# Reshaping an antibody against an ASCH domain-containing protein

The target is an ASCH domain-containing protein from a Candidatus Bathyarchaeota archaeon, possibly a single domain of it.

Target sequence: MSYMPAISFSGVTSIGPFWKQILEGRKTQTCRRPRKRPIKEGDRLVLYWKQRIPRNRKPIHLIGVAVCTRVERKKYRDFAFDDQFARRDGFRDSEELRKWFGPVEVHGDEIYEVIHFKLLSKDGGREEQK

The binder is an antibody Fv, with each chain numbered sequentially.

Starting design: VH: QVQLQQSDAELVKPGASVKISCKASGYDFTYSLIHWVKQKPEQGLEWIGYILPAKGITKYNEKFKGKATLTADKSSSTAYMQLNSLTSEDSAVYFCKMIGKGYWGQGTTLTVSS VL: DIVMTQSQKFMSTSLGNRVSVTCKASQNVREYLAWFQQKPGQSPKTLIYSASNRHSGVPDRFTGSGSGTDFTLTINNVQSEDLAEYFCQQYLESPLTFGGGTKLEIK

Modelled complex:
């Protein structure tokens, strides 16, 4: 049974849009609020670039298919000042990350799932069997 | 209850250094950012910088680089700001503060008198 | 640097009135704006954080509103103890910056 979570990337940072960074191998993780159906190590992920997609429309831009290599559960305060973490997430440094996530004084206790991934195919790989 | 208690007023000569303290109680000092602010009479408020005591991480307003040095002592829950090479331009009230749900310290008046 | 502008330096009102203090940011600061009250001879006290959240012990006649670049502190039912200077501050990005202040006088 194929469960392939889809993850959208619409952000732009000082080093470029997330979708381009993913294709270049520069962005290798994403921080998301905990999901009802958690992503697990080994899951295949459909990564796409979504602009303002209406409810019934398919994603406009497929980035590719990735495999989840690790999932961590962290409080924002635990990664907010970590420059290497920030770079893996697609930011120049932790200062840019904090501008994105907001002040640690307000948000530091918020819990994130850090989804690590490795891109398997740049042209989206094969679709699920029909 | 969260409190920030600052050291007493200082009267110092030009060229000297001073170290102002800010003792925190009623909150988790180690993982809180402590900010420092300057207020001159009839002038606005200026942000000096912050320190994160857990890791000694600091950020400075460029205007205060070389002038101010921020440190912290986790065991005493006390943050410090050292001001060097004092001039009359450094005469002001200095505050420590926490953002969000945090509080302001009561202020420390520094007078640099020739 | 993000410039915070409080266009009115002085305001005068009567007891019981409603007043609004405005603050404009030169760039989008989202909700990361605080309001402070400084009474003569005293240190500042936080009234509002995150644009609209009242700080502990602040009377509910003080309300904050706005987001992005335009923010308002509203004081309903002004009382004599509200004689003070009011400042805004953004804390989205360094350097953190303050408005120039608005002095409230009560006739």
């Amino acid at each position: 049974m194929s469960y392939m979570p889809a993850i959208s990337f619409s952000g732009v940072t000082s080093i470029g849009p997330f979708w381009k960074q993913i294709l270049e191998g520069r962005k290798t993780q994403t921080c998301r609020r905990p999901r009802k159906r958690p992503i697990k190590e080994g899951d295949r992920l459909v990564l796409y670039w979504k602009q303002r997609i209406p409810r019934n429309r398919k994603p406009i831009h497929l980035i590719g298919v990735a495999v989840c290599t690790r999932v961590e559960r962290k409080k924002y305060r635990d990664f907010a000042f970590d420059d290497q973490f920030a770079r893996r997430d697609g930011f120049r440094d932790s200062e840019e990350l904090r501008k994105w996530f907001g002040p640690v004084e307000v948000h530091g206790d918020e819990i994130y799932e850090v989804i690590h991934f490795k891109l398997l195919s740049k042209d989206g790989g094969r679709e699920e069997q029909k | 209850q969260v409190q920030l208690q600052q050291s007493d007023a200082e009267l110092v000569k030009p060229g000297a250094s001073v170290k102002i303290s800010c003792k925190a109680s009623g909150y988790d000092f180690t993982y809180s950012l402590i900010h420092w602010v300057k207020q001159k009479p009839e002038q606005g408020l200026e942000w000096i910088g912050y320190i994160l005591p857990a890791k000694g991480i600091t950020k400075y307003n460029e205007k205060f680089k070389g002038k101010a040095t921020l440190t912290a002592d986790k065991s005493s829950s006390t943050a410090y700001m050292q001001l060097n090479s004092l001039t009359s331009e450094d005469s002001a009230v200095y505050f420590c503060k926490m953002i969000g749900k945090g509080y302001w310290g009561q202020g420390t008046t520094l007078t640099v008198s020739s | 640097d993000i410039v915070m502008t409080q266009s009115q330096k002085f305001m005068s009102t009567s007891l019981g009135n409603r007043v609004s203090v405005t603050c404009k940011a030169s760039q989008n600061v989202r909700e990361y704006l605080a309001w402070f009250q400084q009474k003569p001879g005293q240190s500042p006290k936080t009234l509002i954080y995150s644009a609209s959240n009242r700080h502990s012990g602040v009377p509910d006649r003080f309300t904050g509103s706005g987001s992005g670049t335009d923010f308002t502190l509203t004081i309903n039912n002004v009382q004599s103890e509200d004689l003070a200077e009011y400042f805004c501050q953004q804390y989205l990005e360094s350097p953190l910056t303050f408005g120039g202040g608005t002095k409230l006088e009560i006739k």

The site includes target helix residues R77, D78, E95, R98 to W100 and V104 to H107, plus loop residues F81, G102, P103 and D109. Every structure and binding outcome here is computed, not measured. Each variant is built on and compared with the parent, the best design so far.

## Heavy-chain L33R

Is the L33R variant a stronger or weaker binder than the parent? Far weaker, by prediction. The CDR-H1 leucine rests against target F81 and E105, but with arginine no reliable complex emerges. A long, charged side chain probably fits poorly here, even with a glutamate nearby.

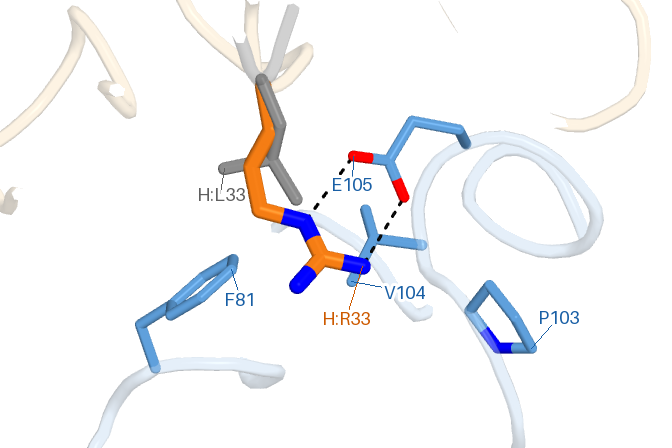
Heavy-chain L33R, old side chain gray and new orange, with target F81, P103, V104 and E105 in blue. Here and below, any dashes link polar atoms that lie close in one sampled model; the text counts only contacts that most of the models share.

## Heavy-chain S32Y and light-chain P95R

Would S32Y with P95R make the binder better? Probably, yes: predicted binding improves, and both carry forward. Serine makes no lasting contact, whereas the longer tyrosine hydrogen-bonds to target R77 and leans on E105. E105 also trades a hydrogen bond with heavy-chain H35 for one with the heavy-chain L33 backbone. Neither light-chain P95 nor R95 holds the target, so tyrosine is the likelier cause, though it is not tested alone.

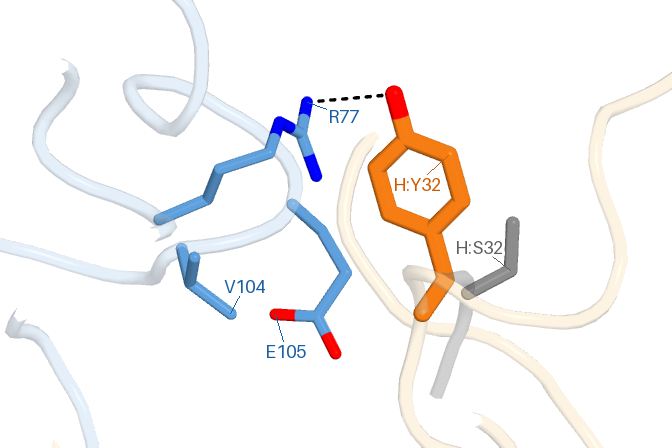
Heavy-chain S32Y with target R77, V104 and E105.

## Heavy-chain I99M and light-chain Y32F

Is I99M with Y32F an upgrade for binding? No, it's a large predicted downgrade. In the parent, the CDR-H3 isoleucine touches target E105, while the CDR-L1 tyrosine covers G102, P103 and H107 and hydrogen-bonds to H107. The variant has no dependable pose. Either the missing hydroxyl or the longer methionine could be responsible.

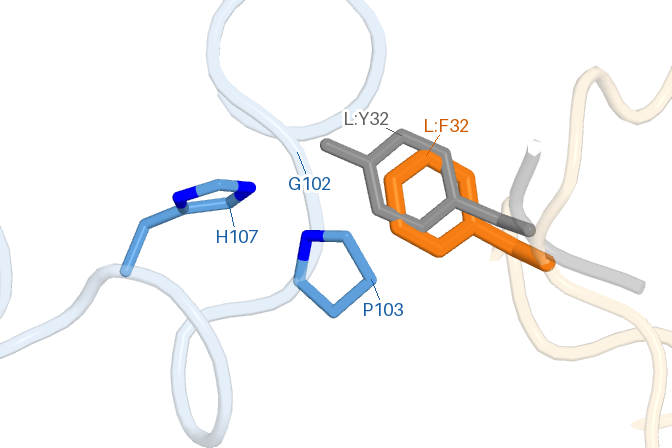
Light-chain Y32F with target G102, P103 and H107.

## Heavy-chain L33P

Does L33P make this a weaker binder? No, a stronger one in the model, and proline stays. It gives up leucine's backbone hydrogen bond to target E105 but touches V104 as well as F81 and E105. Heavy-chain Y32, Y50 and M98 gain contact with V104, F81 and E105, respectively. Unlike arginine, a compact ring may let the surrounding loops settle closer.

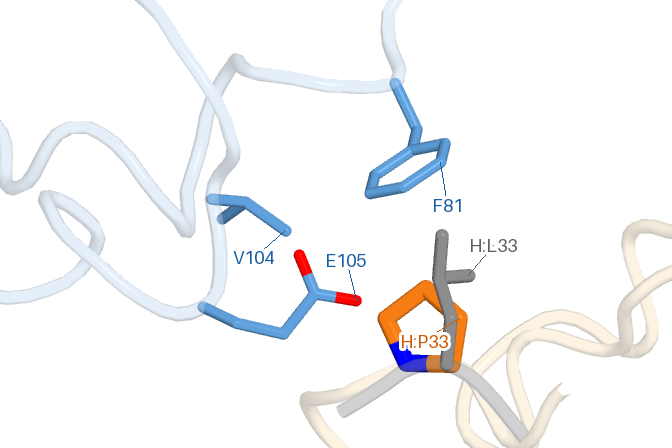
Heavy-chain L33P with target F81, V104 and E105.

## Heavy-chain I99V and light-chain S94T

Does I99V with S94T give a stronger or weaker binder? Stronger, as predicted, and both join the parent. The smaller valine still meets target E105. In CDR-L3, threonine hydrogen-bonds to target R98, which serine only grazes, while heavy-chain Y50 loses its bond to R98. Light-chain Q27 gains a hydrogen bond to target K99. Either replacement could account for the improvement.

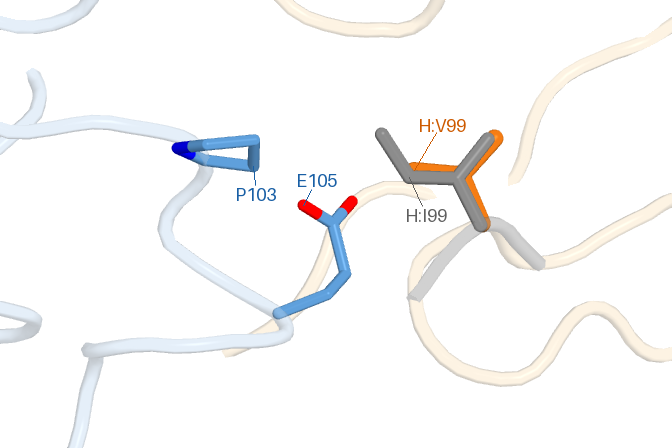
Heavy-chain I99V with target P103 and E105.

## Light-chain Y32E and T94S

Would Y32E with T94S improve the binder? Probably not; predicted binding looks far worse. Tyrosine spans target G102, P103 and V106 and bonds to H107, but glutamate retains only P103. Serine drops threonine's bond to R98, and the pose shifts. A flexible acid seems a poor substitute for a broad ring, though both replacements remove contacts.

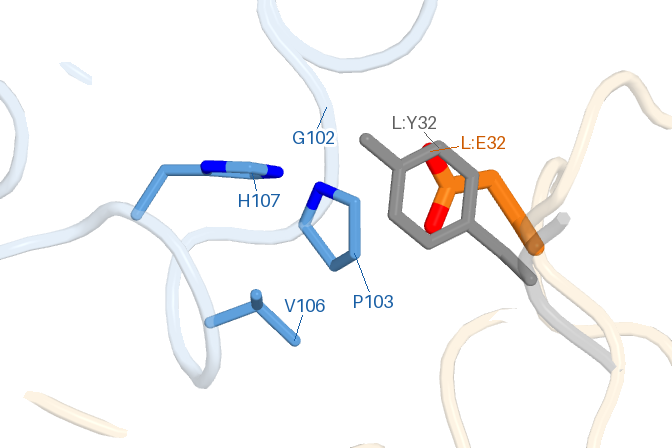
Light-chain Y32E with target G102, P103, V106 and H107.

## Light-chain S52T and E93D

Is S52T with E93D an upgrade? No, it's computed to be a sideways move, so the parent stands. Position 52, in CDR-L2, stays off the target. Aspartate preserves glutamate's salt bridge to target K99 but sits near the like-charged E95. Heavy-chain K59 loses its salt bridge to E95, while heavy-chain Y50 regains its bond to R98. These changes may offset one another.

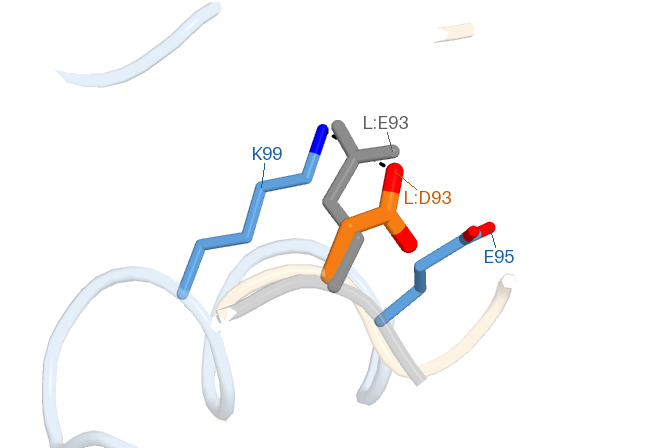
Light-chain E93D with target E95 and K99.

## Light-chain L92E

Does L92E weaken the binder? Yes, predicted binding is far weaker. Leucine lies against target K99, whereas glutamate hardly reaches it, and light-chain R30 loses its bond to the W100 backbone. Lysine has a hydrocarbon stem as well as a charged tip, and this position seems to need nonpolar contact more than an opposite charge.

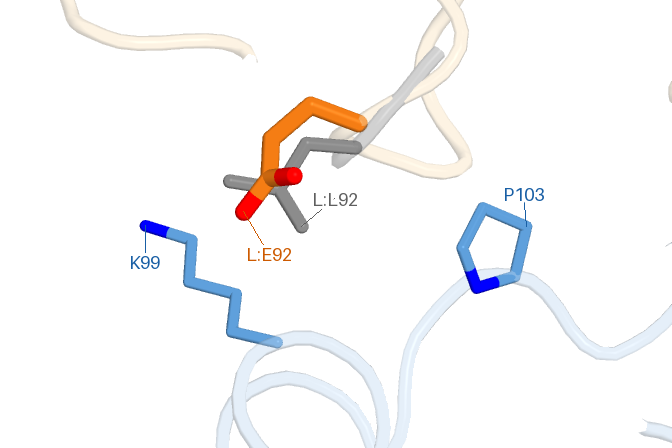
Light-chain L92E with target K99 and P103.

## Heavy-chain K59V and light-chain Y91S

Is the variant with K59V and Y91S stronger or weaker? Weaker, the model predicts. In CDR-H2, valine cannot reproduce lysine's salt bridge to target E95. In CDR-L3, serine only brushes P103, where tyrosine sits snugly. Either loss could matter, and a new hydrogen bond from heavy-chain Y32 to target D109 evidently does not compensate.

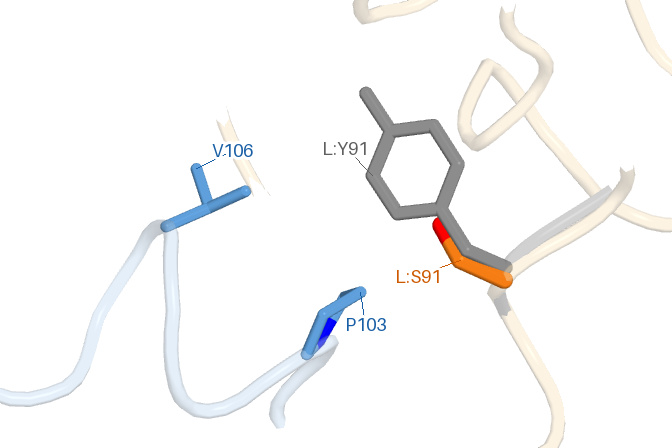
Light-chain Y91S with target P103 and V106.

## Heavy-chain Y50Q and light-chain Y91L

Would Y50Q with Y91L make the binder better? Probably not; it is expected to bind far worse. The tyrosines rest against target F81 and P103, respectively, and their successors only skim them. Light-chain T94 also loses its bond to R98. Aromatic faces plausibly suit these target rings, although the two effects cannot be separated.

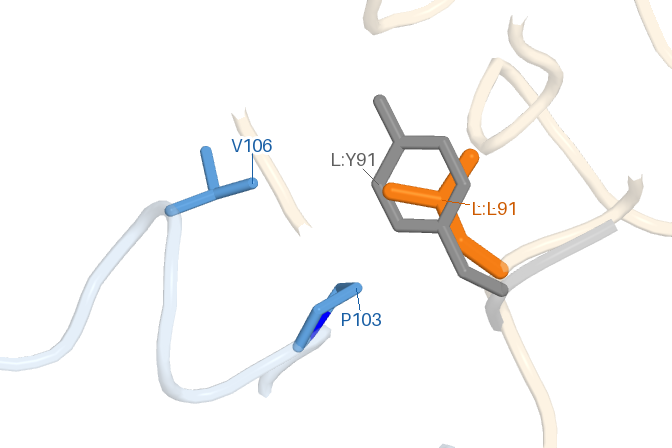
Light-chain Y91L with target P103 and V106.

## Heavy-chain Y32R and Y50W

Is Y32R with Y50W an upgrade on the parent? No, it's a steep downgrade in predicted binding. Arginine loses tyrosine's bond to target R77 and its contact with V104, and scarcely meets E105. Tryptophan still touches F81, but light-chain T94 releases R98. Repulsion from R77 is one possible cause, and tryptophan's bulk is another.

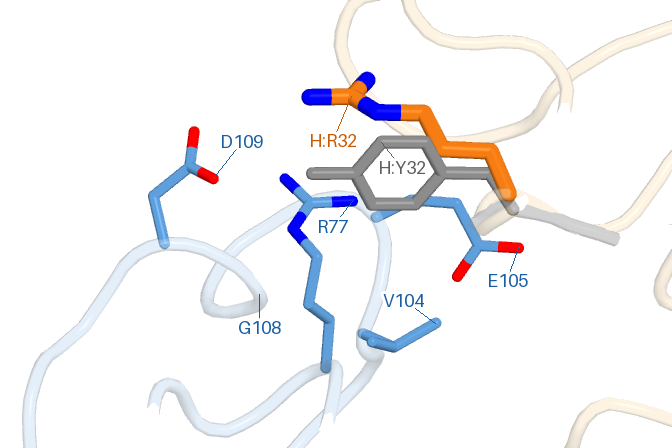
Heavy-chain Y32R with target R77, V104, E105, G108 and D109.

## Light-chain N53T

Does N53T make this a weaker binder? No, modelled binding is about unchanged, and asparagine remains. Neither side chain at this CDR-L2 position engages the target, which probably explains the indifference.

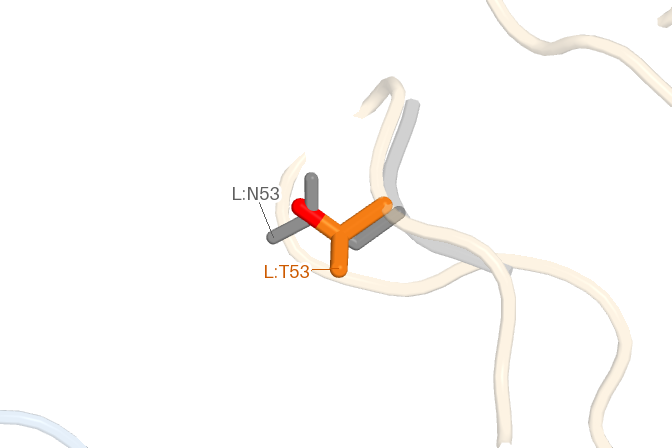
Light-chain N53T, with no target residue close enough to draw.

## Light-chain Q27S

Is the Q27S variant stronger or weaker? Neither; it is predicted to be about on par with the parent, which is kept. The shorter serine loses this CDR-L1 glutamine's hydrogen bond to target K99. That bond therefore seems dispensable, and its disappearance from several earlier variants is unlikely to explain their outcomes.

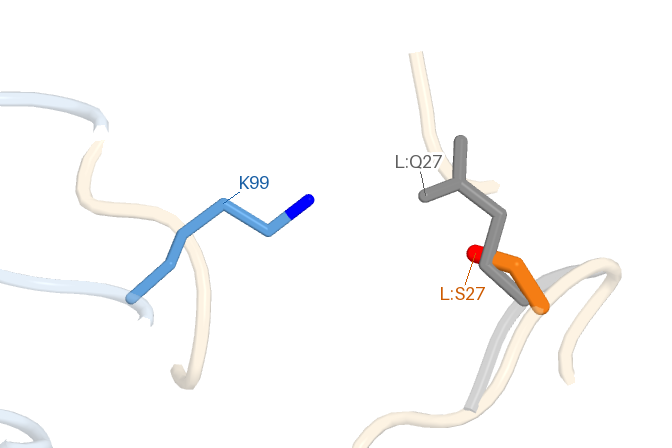
Light-chain Q27S with target K99.

## Heavy-chain Y32E and light-chain Y32W

Would heavy-chain Y32E with light-chain Y32W improve the binder? Probably not; the prediction is far worse. The parent's tyrosines hydrogen-bond to target R77 and H107, respectively, and cover much of G102 to V106. The variant yields no trustworthy complex, so contacts cannot show whether the acid, the larger ring or both are at fault.

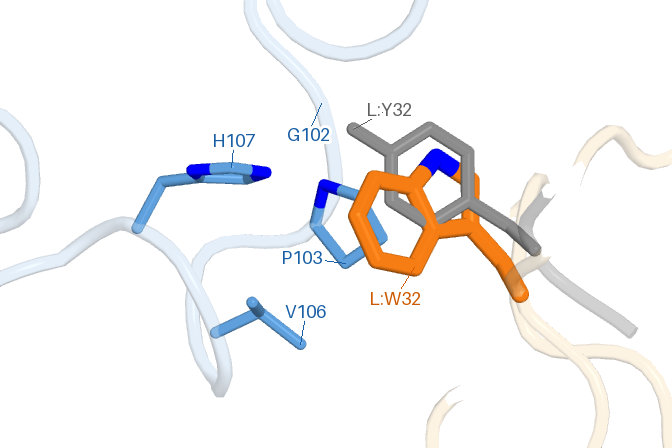
Light-chain Y32W with target G102, P103, V106 and H107.

## Light-chain R30H

Is R30H an upgrade for binding? No, it's a predicted downgrade. The CDR-L1 arginine hydrogen-bonds to the backbone of target K99 and W100, while histidine makes no lasting contact. Arginine's reach and multiple donors probably suit the carbonyls exposed at this helix end.

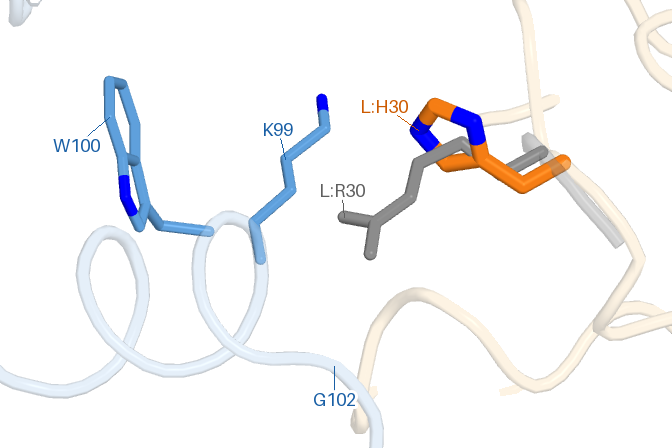
Light-chain R30H with target K99, W100 and G102.

## Light-chain Y32R and L92F

Does Y32R with L92F weaken the binder? Yes, it is computed to be weaker. Arginine keeps target P103 and bonds to the K99 backbone, but gives up tyrosine's contacts with G102, V106 and H107. Light-chain R30 also lets go of W100. Phenylalanine meets K99 as leucine does, making the lost tyrosine the likelier, though unproven, cause.

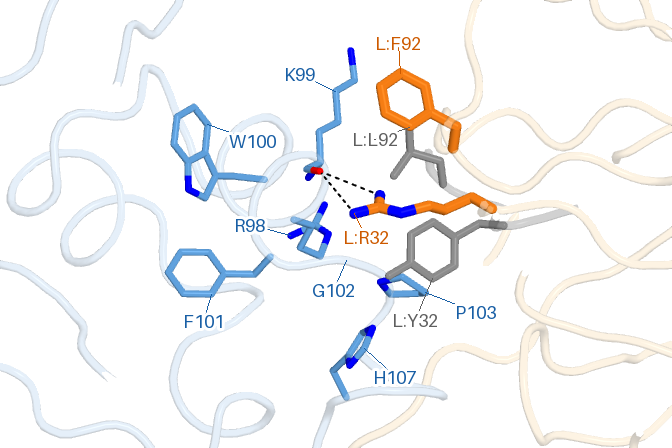
Light-chain Y32R and L92F with target R98 through P103 and H107.

## Heavy-chain K59R and V99L

Is the variant with K59R and V99L stronger or weaker? Weaker, by prediction. Arginine keeps the positive charge yet loses lysine's salt bridge to target E95. Leucine, like valine, touches E105. An earlier variant loses that bridge with no net penalty, so leucine's extra bulk may contribute too.

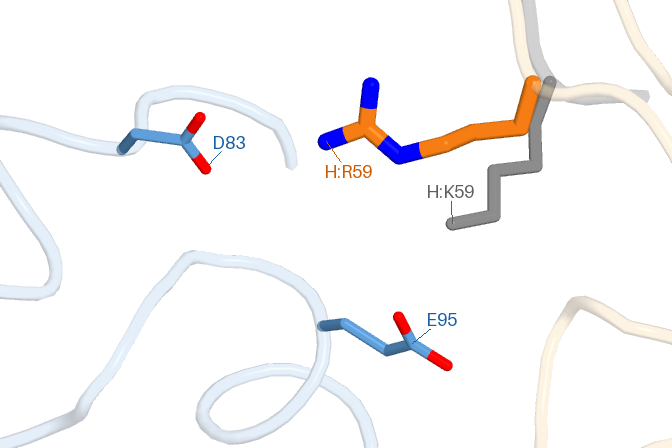
Heavy-chain K59R with target D83 and E95.

## The resulting design

The best design carries heavy-chain S32Y, L33P and I99V with light-chain S94T and P95R. Its interface is modelled with confidence, and it is predicted to bind far better than the start.

Final design: VH: QVQLQQSDAELVKPGASVKISCKASGYDFTYYPIHWVKQKPEQGLEWIGYILPAKGITKYNEKFKGKATLTADKSSSTAYMQLNSLTSEDSAVYFCKMVGKGYWGQGTTLTVSS VL: DIVMTQSQKFMSTSLGNRVSVTCKASQNVREYLAWFQQKPGQSPKTLIYSASNRHSGVPDRFTGSGSGTDFTLTINNVQSEDLAEYFCQQYLETRLTFGGGTKLEIK

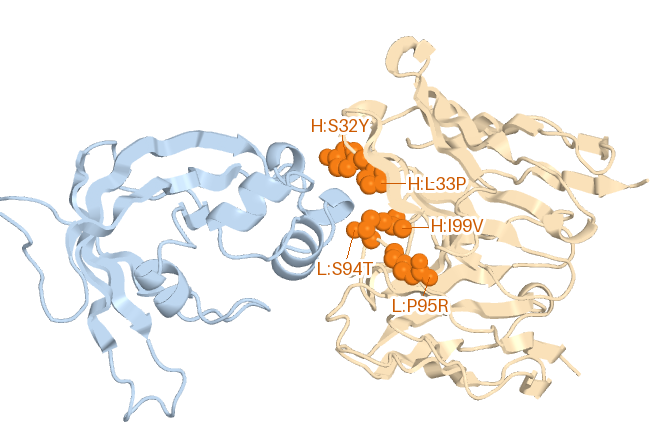
The final complex, target pale blue and binder pale orange, with side chains that differ from the start as orange spheres.

## What this target wants

On the heavy chain, the predictions favor tyrosine at 32, reaching target R77, V104 and E105, and a compact proline at 33 beside F81. Tyrosine at 50 and leucine at 52 also meet F81, a small valine at 99 meets E105, and lysine at 59 pairs with E95.

On the light chain, they favor tyrosines at 32 and 91 around target P103, arginine at 30 for the K99 and W100 backbone, and threonine at 94 for R98. Target K99 is best met by a nonpolar residue at 92 and an acid at 93. Light-chain 27, 52 and 53 tolerate the small polar replacements tried.

The clearest things to avoid, each tested alone, are heavy-chain L33R and light-chain L92E and R30H. Replacing the interface tyrosines also looks unfavorable, though that evidence comes only from paired replacements. An opposite charge nearby is not enough: the predictions favor side chains whose shape and reach fit the site.